A phenylalanine on a surface loop of thioredoxin, the small redox protein that is the target here, offers a partner both an aromatic ring and a stretch of backbone for hydrogen bonding. The starting design, an 89-residue helical minibinder, lies across this loop.

Target sequence: MLTELTNQNYNEVFSTEKPLVVEFYSPTCTHCKRTEAGLNEVAEEQGENVVIAKCDITANPALAQQYDVTQLPTLLFIKNGDIREKLVGFTHKLIIAENIKKLV

Starting binder sequence: GDEEEEKLEDVKSYIKYLAKKYAEKKGIKIENLEKDDKEALKELVDLLKNIKKEDLSKENYEIFKKLAKDSENEYIKELLKYLDELFEN

Computed backbone of the complex, before any changes:
């Protein structure tokens, strides 16, 4: 199960030295559900080697604005606080895995 | 059916990703990557038909081939034929 990112745990989640993937989503977003299914599969495969989180933009509009999230889903691939890739729209699990590998 | 639509979405997702990476590498601007109509797909396929062998890893080609094999879409078939010839397959 993916970690829910909010303003309250933001500093903890972003403090990781591991590869970090953040999905911005909303409860009604169909492409988000398909992308999240792929994220869950990758999370199971990678185990403790990556941190994968999700952020509900309707509950956290300030975080969405901070990262210029204008379309859903948006995935951020992060290492040591640096955004290394930003992908928008349905993102297949093989693309997710490739971009995590680039963060190692 | 729903399975056929999901397969098409999978291939489109990968084509969009490849086009984004290629355009970034060459300094090419792609407008409206998030458009999901057939004109947008045609534009991405046309862009990718400029890829040379050194621009695309064999791993990325094999992933695309796996996702695209059995596609009925004319533009996806065009791209697959192009990449197959590029990789001599």
């Amino acid at each position: 199960m993916l970690t829910e990112l909010t303003n309250q745990n933001y500093n903890e989640v972003f403090s990781t030295e591991k590869p970090l993937v953040v999905e911005f989503y909303s409860p009604t977003c169909t492409h988000c559900k398909r992308t999240e299914a792929g994220l869950n599969e990758v999370a199971e495969e990678q185990g403790e080697n990556v941190v994968i989180a999700k952020c509900d933009i309707t509950a956290n509009p300030a975080l969405a604005q901070q990262y210029d999230v204008t379309q859903l889903p948006t995935l951020l691939f992060i290492k040591n606080g640096d955004i290394r890739e930003k992908l928008v729209g349905f993102t297949h699990k093989l693309i997710i895995a490739e971009n995590i590998k680039k963060l190692v | 059916g729903d399975e056929e639509e999901e397969k098409l979405e999978d291939v489109k997702s990968y084509i969009k990703y490849l086009a984004k990476k290629y355009a970034e590498k060459k300094g090419i601007k792609i407008e409206n990557l998030e458009k999901d109509d057939k004109e947008a797909l045609k534009e991405l396929v046309d862009l990718l038909k400029n890829i040379k062998k050194e621009d695309l890893s064999k791993e990325n080609y094999e992933i695309f081939k796996k996702l695209a094999k059995d596609s009925e879409n004319e533009y996806i078939k065009e791209l697959l034929k192009y990449l197959d010839e590029l990789f001599e397959n």

Nothing has been assayed; all structures and effects on binding are computed.

The phenylalanine is F90, in a target loop running from G89 to H92. The strand E85 to V88 precedes it, a helix bearing L94, I95, E98, N99 and K102 follows it, and R34 reaches in from another helix. The binder's first helix spans this surface, with additional contacts from a loop and the third helix. Each variant is made from the best design so far and compared with it.

## Variant 1: positions 14 and 16

Following Y14->F/K16->L, the binder is predicted to bind far less tightly. In the starting design's first helix, Y14 rests against target I95 and K16 donates a hydrogen bond to the backbone of target V88. Phenylalanine keeps the ring without its hydroxyl, while leucine has no side-chain donor. The variant cannot be placed reliably on the target, and either loss could be responsible.

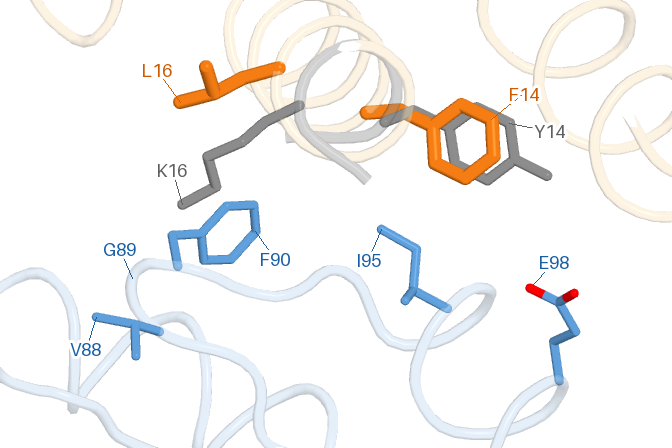
Y14->F/K16->L near target V88, F90 and I95, with old side chains in gray, new ones in orange and target residues in blue. Dashes in these pictures mark polar contacts in a single prediction; the discussion ignores those that don't recur across predictions.

## Variant 2: position 17

The mutation Y17->M is made, and the computed outcome is a steep decline in binding. Binder Y17, in the first helix, lies against target L87, I95 and E98 and hydrogen-bonds to E98, N99 and K102. With methionine, no dependable binding arrangement emerges. A flexible thioether probably cannot replace a residue that supplies both a broad ring and a hydroxyl.

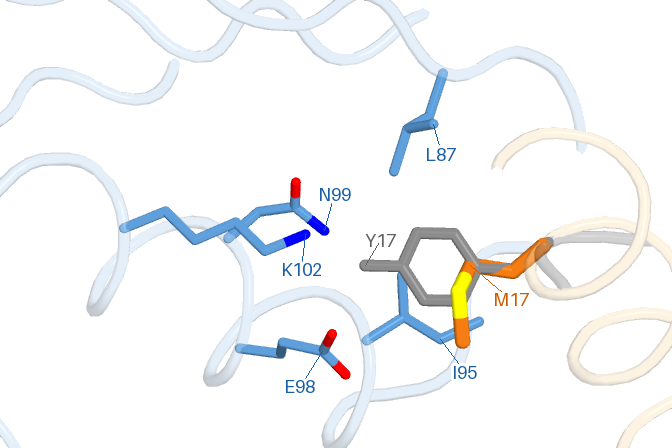
Y17->M, laid onto the earlier design's pose, with target L87, I95, E98, N99 and K102.

## Variant 3: position 66

For K66->M, the prediction is improved binding. K66, in the binder's third helix, makes no lasting contact with the target, whereas methionine just reaches target L94. An uncharged side chain plausibly suits this hydrophobic neighbor better, although so light a touch may not explain the whole gain. M66 is carried forward.

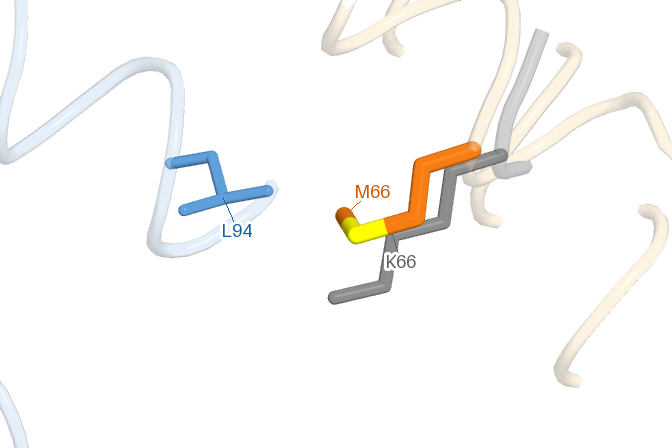
K66->M beside target L94.

## Variant 4: positions 6 and 9

The binder with E6->S/E9->L is expected to bind much less avidly than the best design so far. Early in the first helix, E6 lies against target R34, and E9, salt-bridged to R34 in the starting design, now only grazes R34 and F90. The variant has no trustworthy pose. Removing acidic groups beside an arginine is a likely cause, but the two mutations cannot be separated.

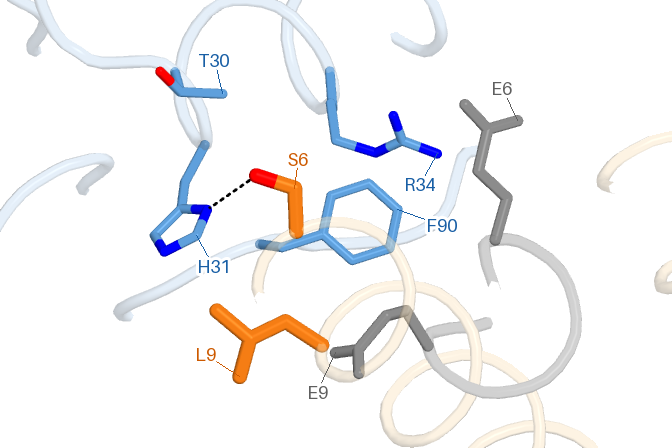
E6->S/E9->L with target H31, R34 and F90.

## Variant 5: positions 16 and 20

In the presence of K16->R/K20->R, predicted binding is greatly diminished. Binder K16 bonds to the backbone of target V88, and K20, one helical turn along, forms a salt bridge with target E85 while resting on L87. R16 bonds to the F90 backbone instead, and R20 stays on L87 but trades the salt bridge for a bond to the K86 backbone. Charge is conserved, so the cost may lie in the different reach and shape of arginine at either position.

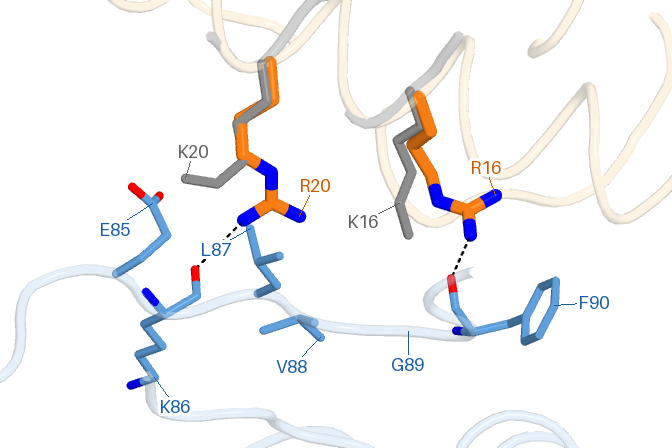
K16->R/K20->R with target E85, K86, L87, V88 and F90.

## Variant 6: positions 21 and 63

With K21->R/I63->L, the modelled binder holds the target far less tightly. At position 21 of the first helix, arginine shifts the salt bridge from target E85 to E98 and remains near the like charge of K102. Position 63, in the third helix, contacts target L94 as either residue. Elsewhere, binder D10 gains contact with F90, but S13 and K16 lose their bonds to the target backbone at H92 and V88, respectively. This suggests that the first helix sits less well, though either mutation might be the cause.

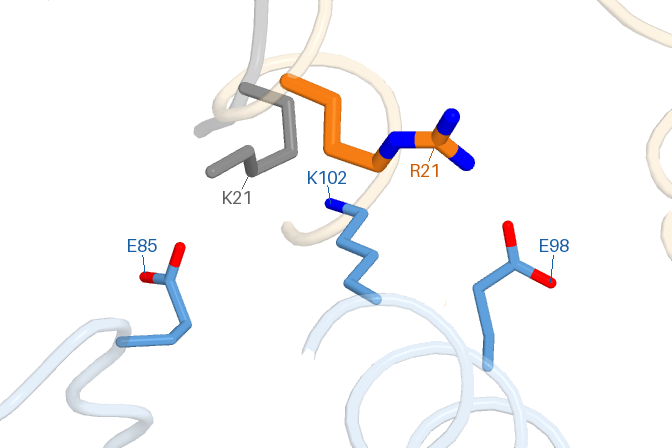
K21->R with target E85, E98 and K102.

## Variant 7: positions 20 and 67

The next change is K20->M/L67->I, and the predicted result is a large decline. Methionine preserves binder K20's contact with target L87 but cannot form its salt bridge to E85. In the third helix, L67 only brushes target H92, while isoleucine settles against L94. Binder K16 also loses its bond to the V88 backbone. These polar losses probably outweigh the new hydrophobic contact.

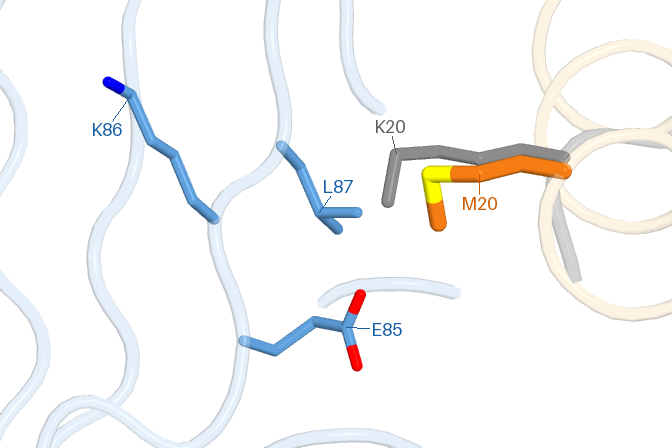
K20->M with target E85, K86 and L87.

## Variant 8: positions 2 and 34

For D2->N/E34->Y, the computed verdict is stronger binding. Binder position 2, at the start of the first helix, has no persistent target contact before or after. In the binder's loop, E34 lies against target Q71 and V88, and the tyrosine rests on V88. An aromatic ring may cover valine better than a carboxylate does, but its contribution is not isolated. Both mutations are kept.

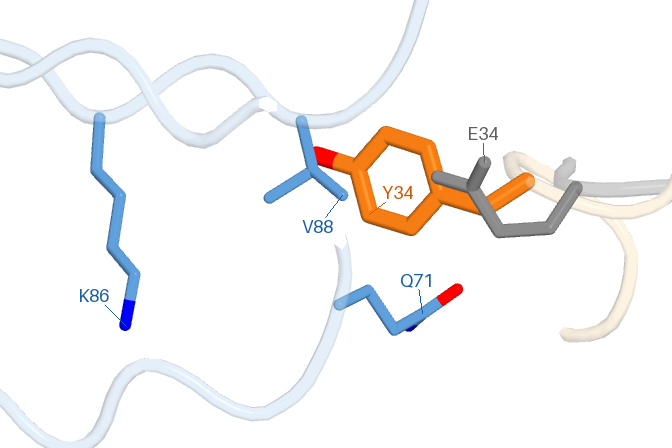
E34->Y with target Q71, K86 and V88.

## Variant 9: positions 21 and 44

The binder with K21->L/L44->K should, by prediction, bind more avidly than the best design so far. Binder K21 pairs with target E85 but also sits near the positive K102. Leucine gives up both the attraction and the repulsion, touching those residues only lightly. Position 44, in the second helix, stays clear of the target, while binder K16 gains a bond to the F90 backbone. Relief of repulsion is one possible explanation, and an indirect effect of K44 is another. Both mutations are carried forward.

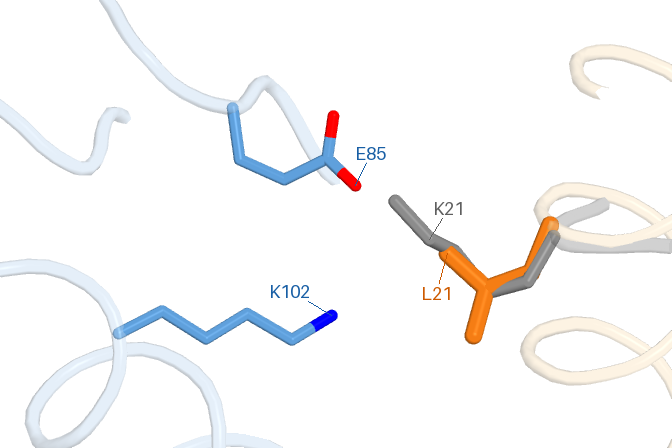
K21->L with target E85 and K102.

## Variant 10: positions 6 and 17

With E6->K/Y17->W present, modelled binding appears diminished. Binder position 6 still contacts target R34, but now brings a positive charge to it. Tryptophan retains Y17's packing against target L87, I95, E98 and N99 and its hydrogen bond to E98, yet loses the bonds to N99 and K102. An aromatic ring thus seems able to preserve the pose, while the missing hydroxyl, the reversed charge or both may account for the decline.

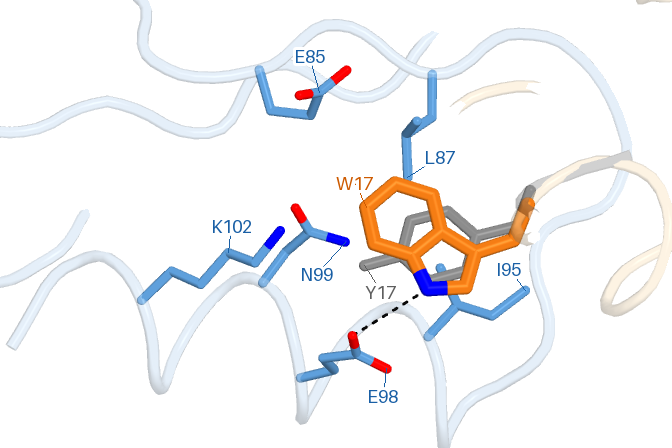
Y17->W with target L87, I95, E98, N99 and K102.

## Variant 11: positions 16 and 63

Following K16->E/I63->M, binding is expected to be far weaker. Binder K16 donates hydrogen bonds to the target backbone at V88 and F90. Glutamate cannot donate to backbone carbonyls and merely skims V88. Position 63 touches target L94 faintly as either isoleucine or methionine, so the lost lysine is the likelier cause.

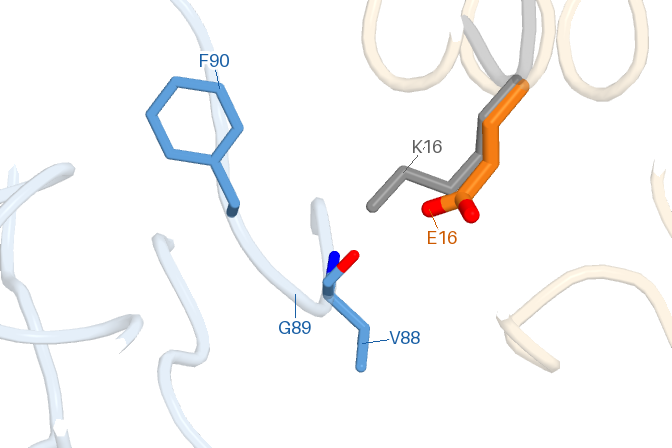
K16->E with target V88, G89 and F90.

## Variant 12: positions 17 and 60

The mutations Y17->L/N60->D are introduced, and computed binding falls sharply. Leucine lacks the ring and hydroxyl with which binder Y17 engages the target from L87 to K102. In the third helix, N60 hydrogen-bonds to target E98, and aspartate would set acid against acid. No reliable pose is found. The result echoes Y17->M, although D60 may contribute.

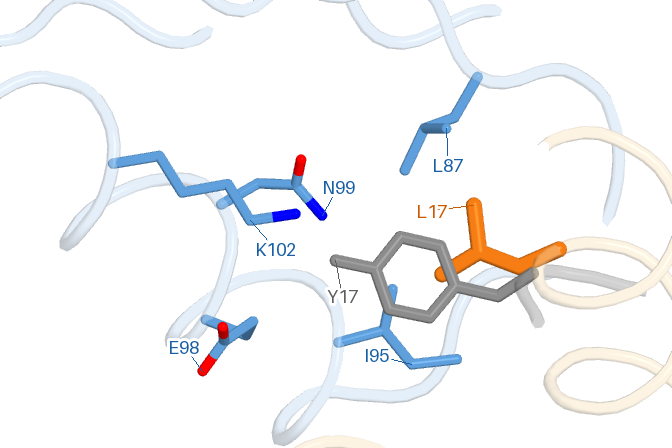
Y17->L with target L87, I95, E98, N99 and K102.

## Variant 13: positions 13 and 16

For S13->R/K16->H, the prediction is severely weakened binding. Binder S13, in the first helix, tucks against target F90 and bonds to the backbone of F90 and H92. Arginine is probably too large for so close an approach, and histidine may be too short to reproduce K16's bonds to the V88 and F90 backbone. The variant's placement is uncertain, so neither explanation can be confirmed.

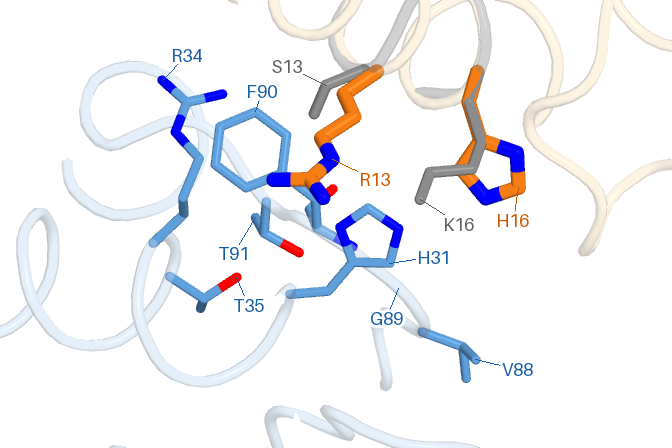
S13->R/K16->H, laid onto the earlier design's pose, with target R34, V88, G89, F90 and T91.

## Variant 14: position 9

The binder with E9->W is predicted to bind far less avidly. In the best design so far, E9 forms a salt bridge with target R34 and lies against F90. Tryptophan might seem a good partner for either, yet no credible pose results. Since this mutation stands alone, position 9 itself matters, presumably through its charge, limited room or both.

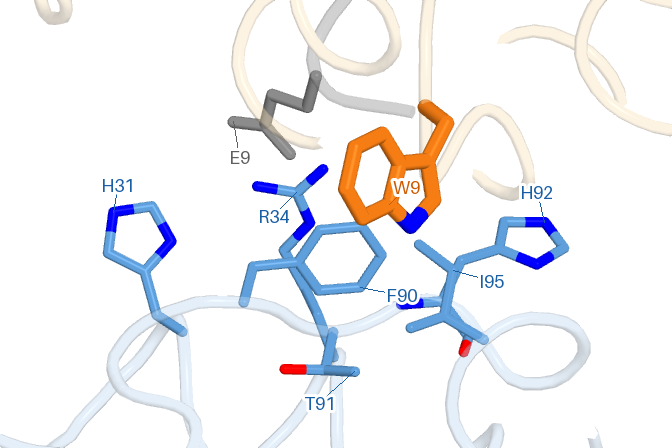
E9->W with target H31, R34, F90 and H92.

## Variant 15: position 20

In the presence of K20->Y, computed binding is much diminished. The binder's tyrosine keeps the contact with target L87, leans on E85 and hydrogen-bonds to it, but the salt bridge is gone. Arginine and methionine here also kept L87 and lost that bridge, and this single mutation strengthens the inference that the ion pair matters.

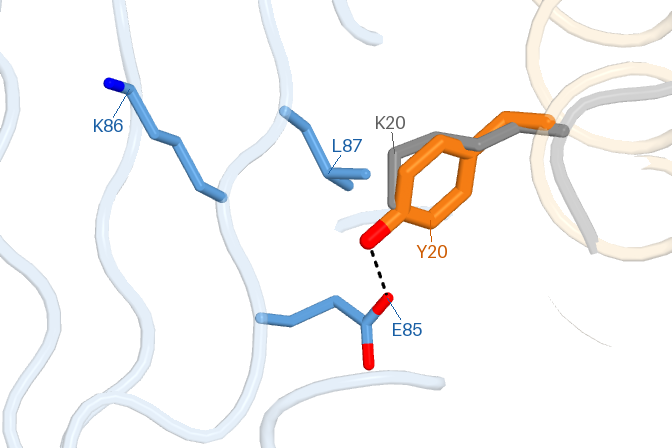
K20->Y with target E85, K86 and L87.

## Variant 16: positions 6 and 63

Following E6->Q/I63->L, the binder is expected to bind less tightly. Glutamine still lies against target R34, and leucine brushes target L94 as isoleucine does, so the contacts alone do not explain the decline. Neutralizing position 6 may weaken its attraction to the arginine, but I63->L also appeared in an earlier weakened variant.

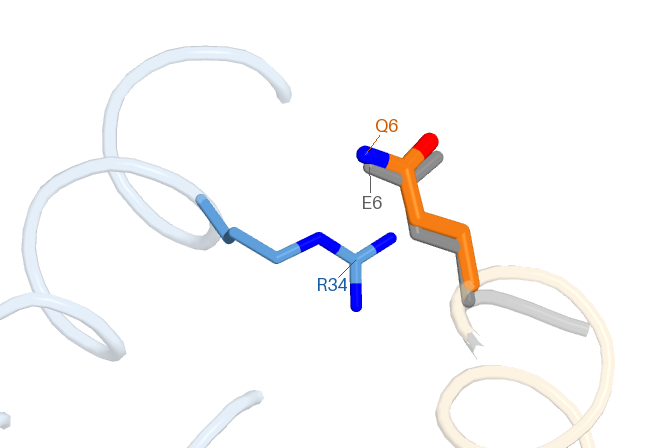
E6->Q beside target R34.

## Variant 17: position 6

The mutation E6->D is made, and predicted binding is essentially unchanged. The binder's aspartate keeps the contact with target R34 and forms a salt bridge to it, without a net gain. Together with the serine, lysine and glutamine variants, each of which carried a second mutation, this suggests that charge matters more here than length. E6 is retained.

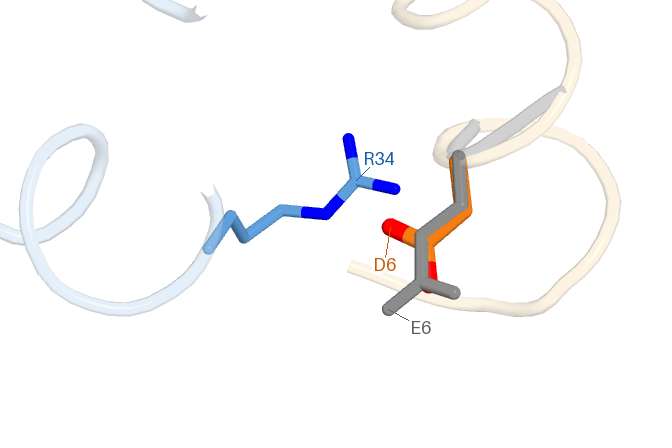
E6->D beside target R34.

## The resulting design

The best design overall is variant 9, which carries D2->N/K21->L/E34->Y/L44->K/K66->M. It is predicted to bind far better than the starting design, and its interface is modelled with confidence.

Final binder sequence: GNEEEEKLEDVKSYIKYLAKLYAEKKGIKIENLYKDDKEALKEKVDLLKNIKKEDLSKENYEIFKMLAKDSENEYIKELLKYLDELFEN

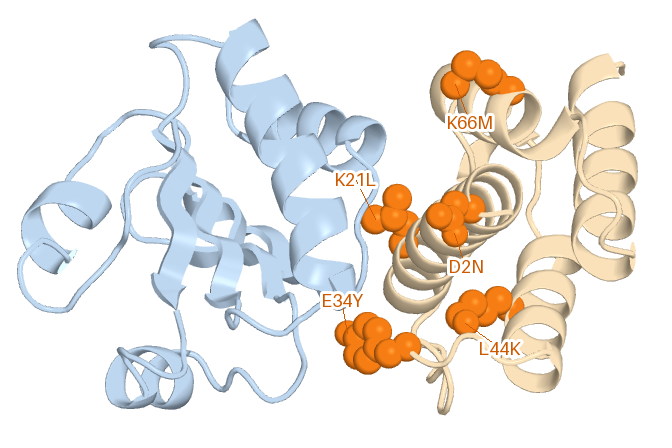
The final complex, with the target in pale blue, the binder in pale orange and side chains that differ from the start as orange spheres.

## What this target asks of a binder

The predictions favor a first helix that matches the target's changing chemistry along its length. Target R34 is best met by acidic binder residues: E9, D10 and either glutamate or aspartate at position 6. Against the backbone from V88 to H92, the favored donors are a small serine at binder position 13 and a lysine at 16, although these were only changed alongside other residues. Binder Y14 covers target I95, and Y17 combines packing on L87 and I95 with hydrogen bonds to E98, N99 and K102. Binder K20 supplies the salt bridge to target E85, and N60 a neutral partner for E98.

The predicted gains come with changes around this core: methionine at binder position 66 near target L94 and, each with a companion mutation, tyrosine at 34 over V88 and leucine at 21 near K102. The predictions argue against a nonaromatic residue at binder position 17, bulk at 9 or 13, loss of acidic groups facing target R34, and replacement of the lysines at 16 and 20, even when both become arginine.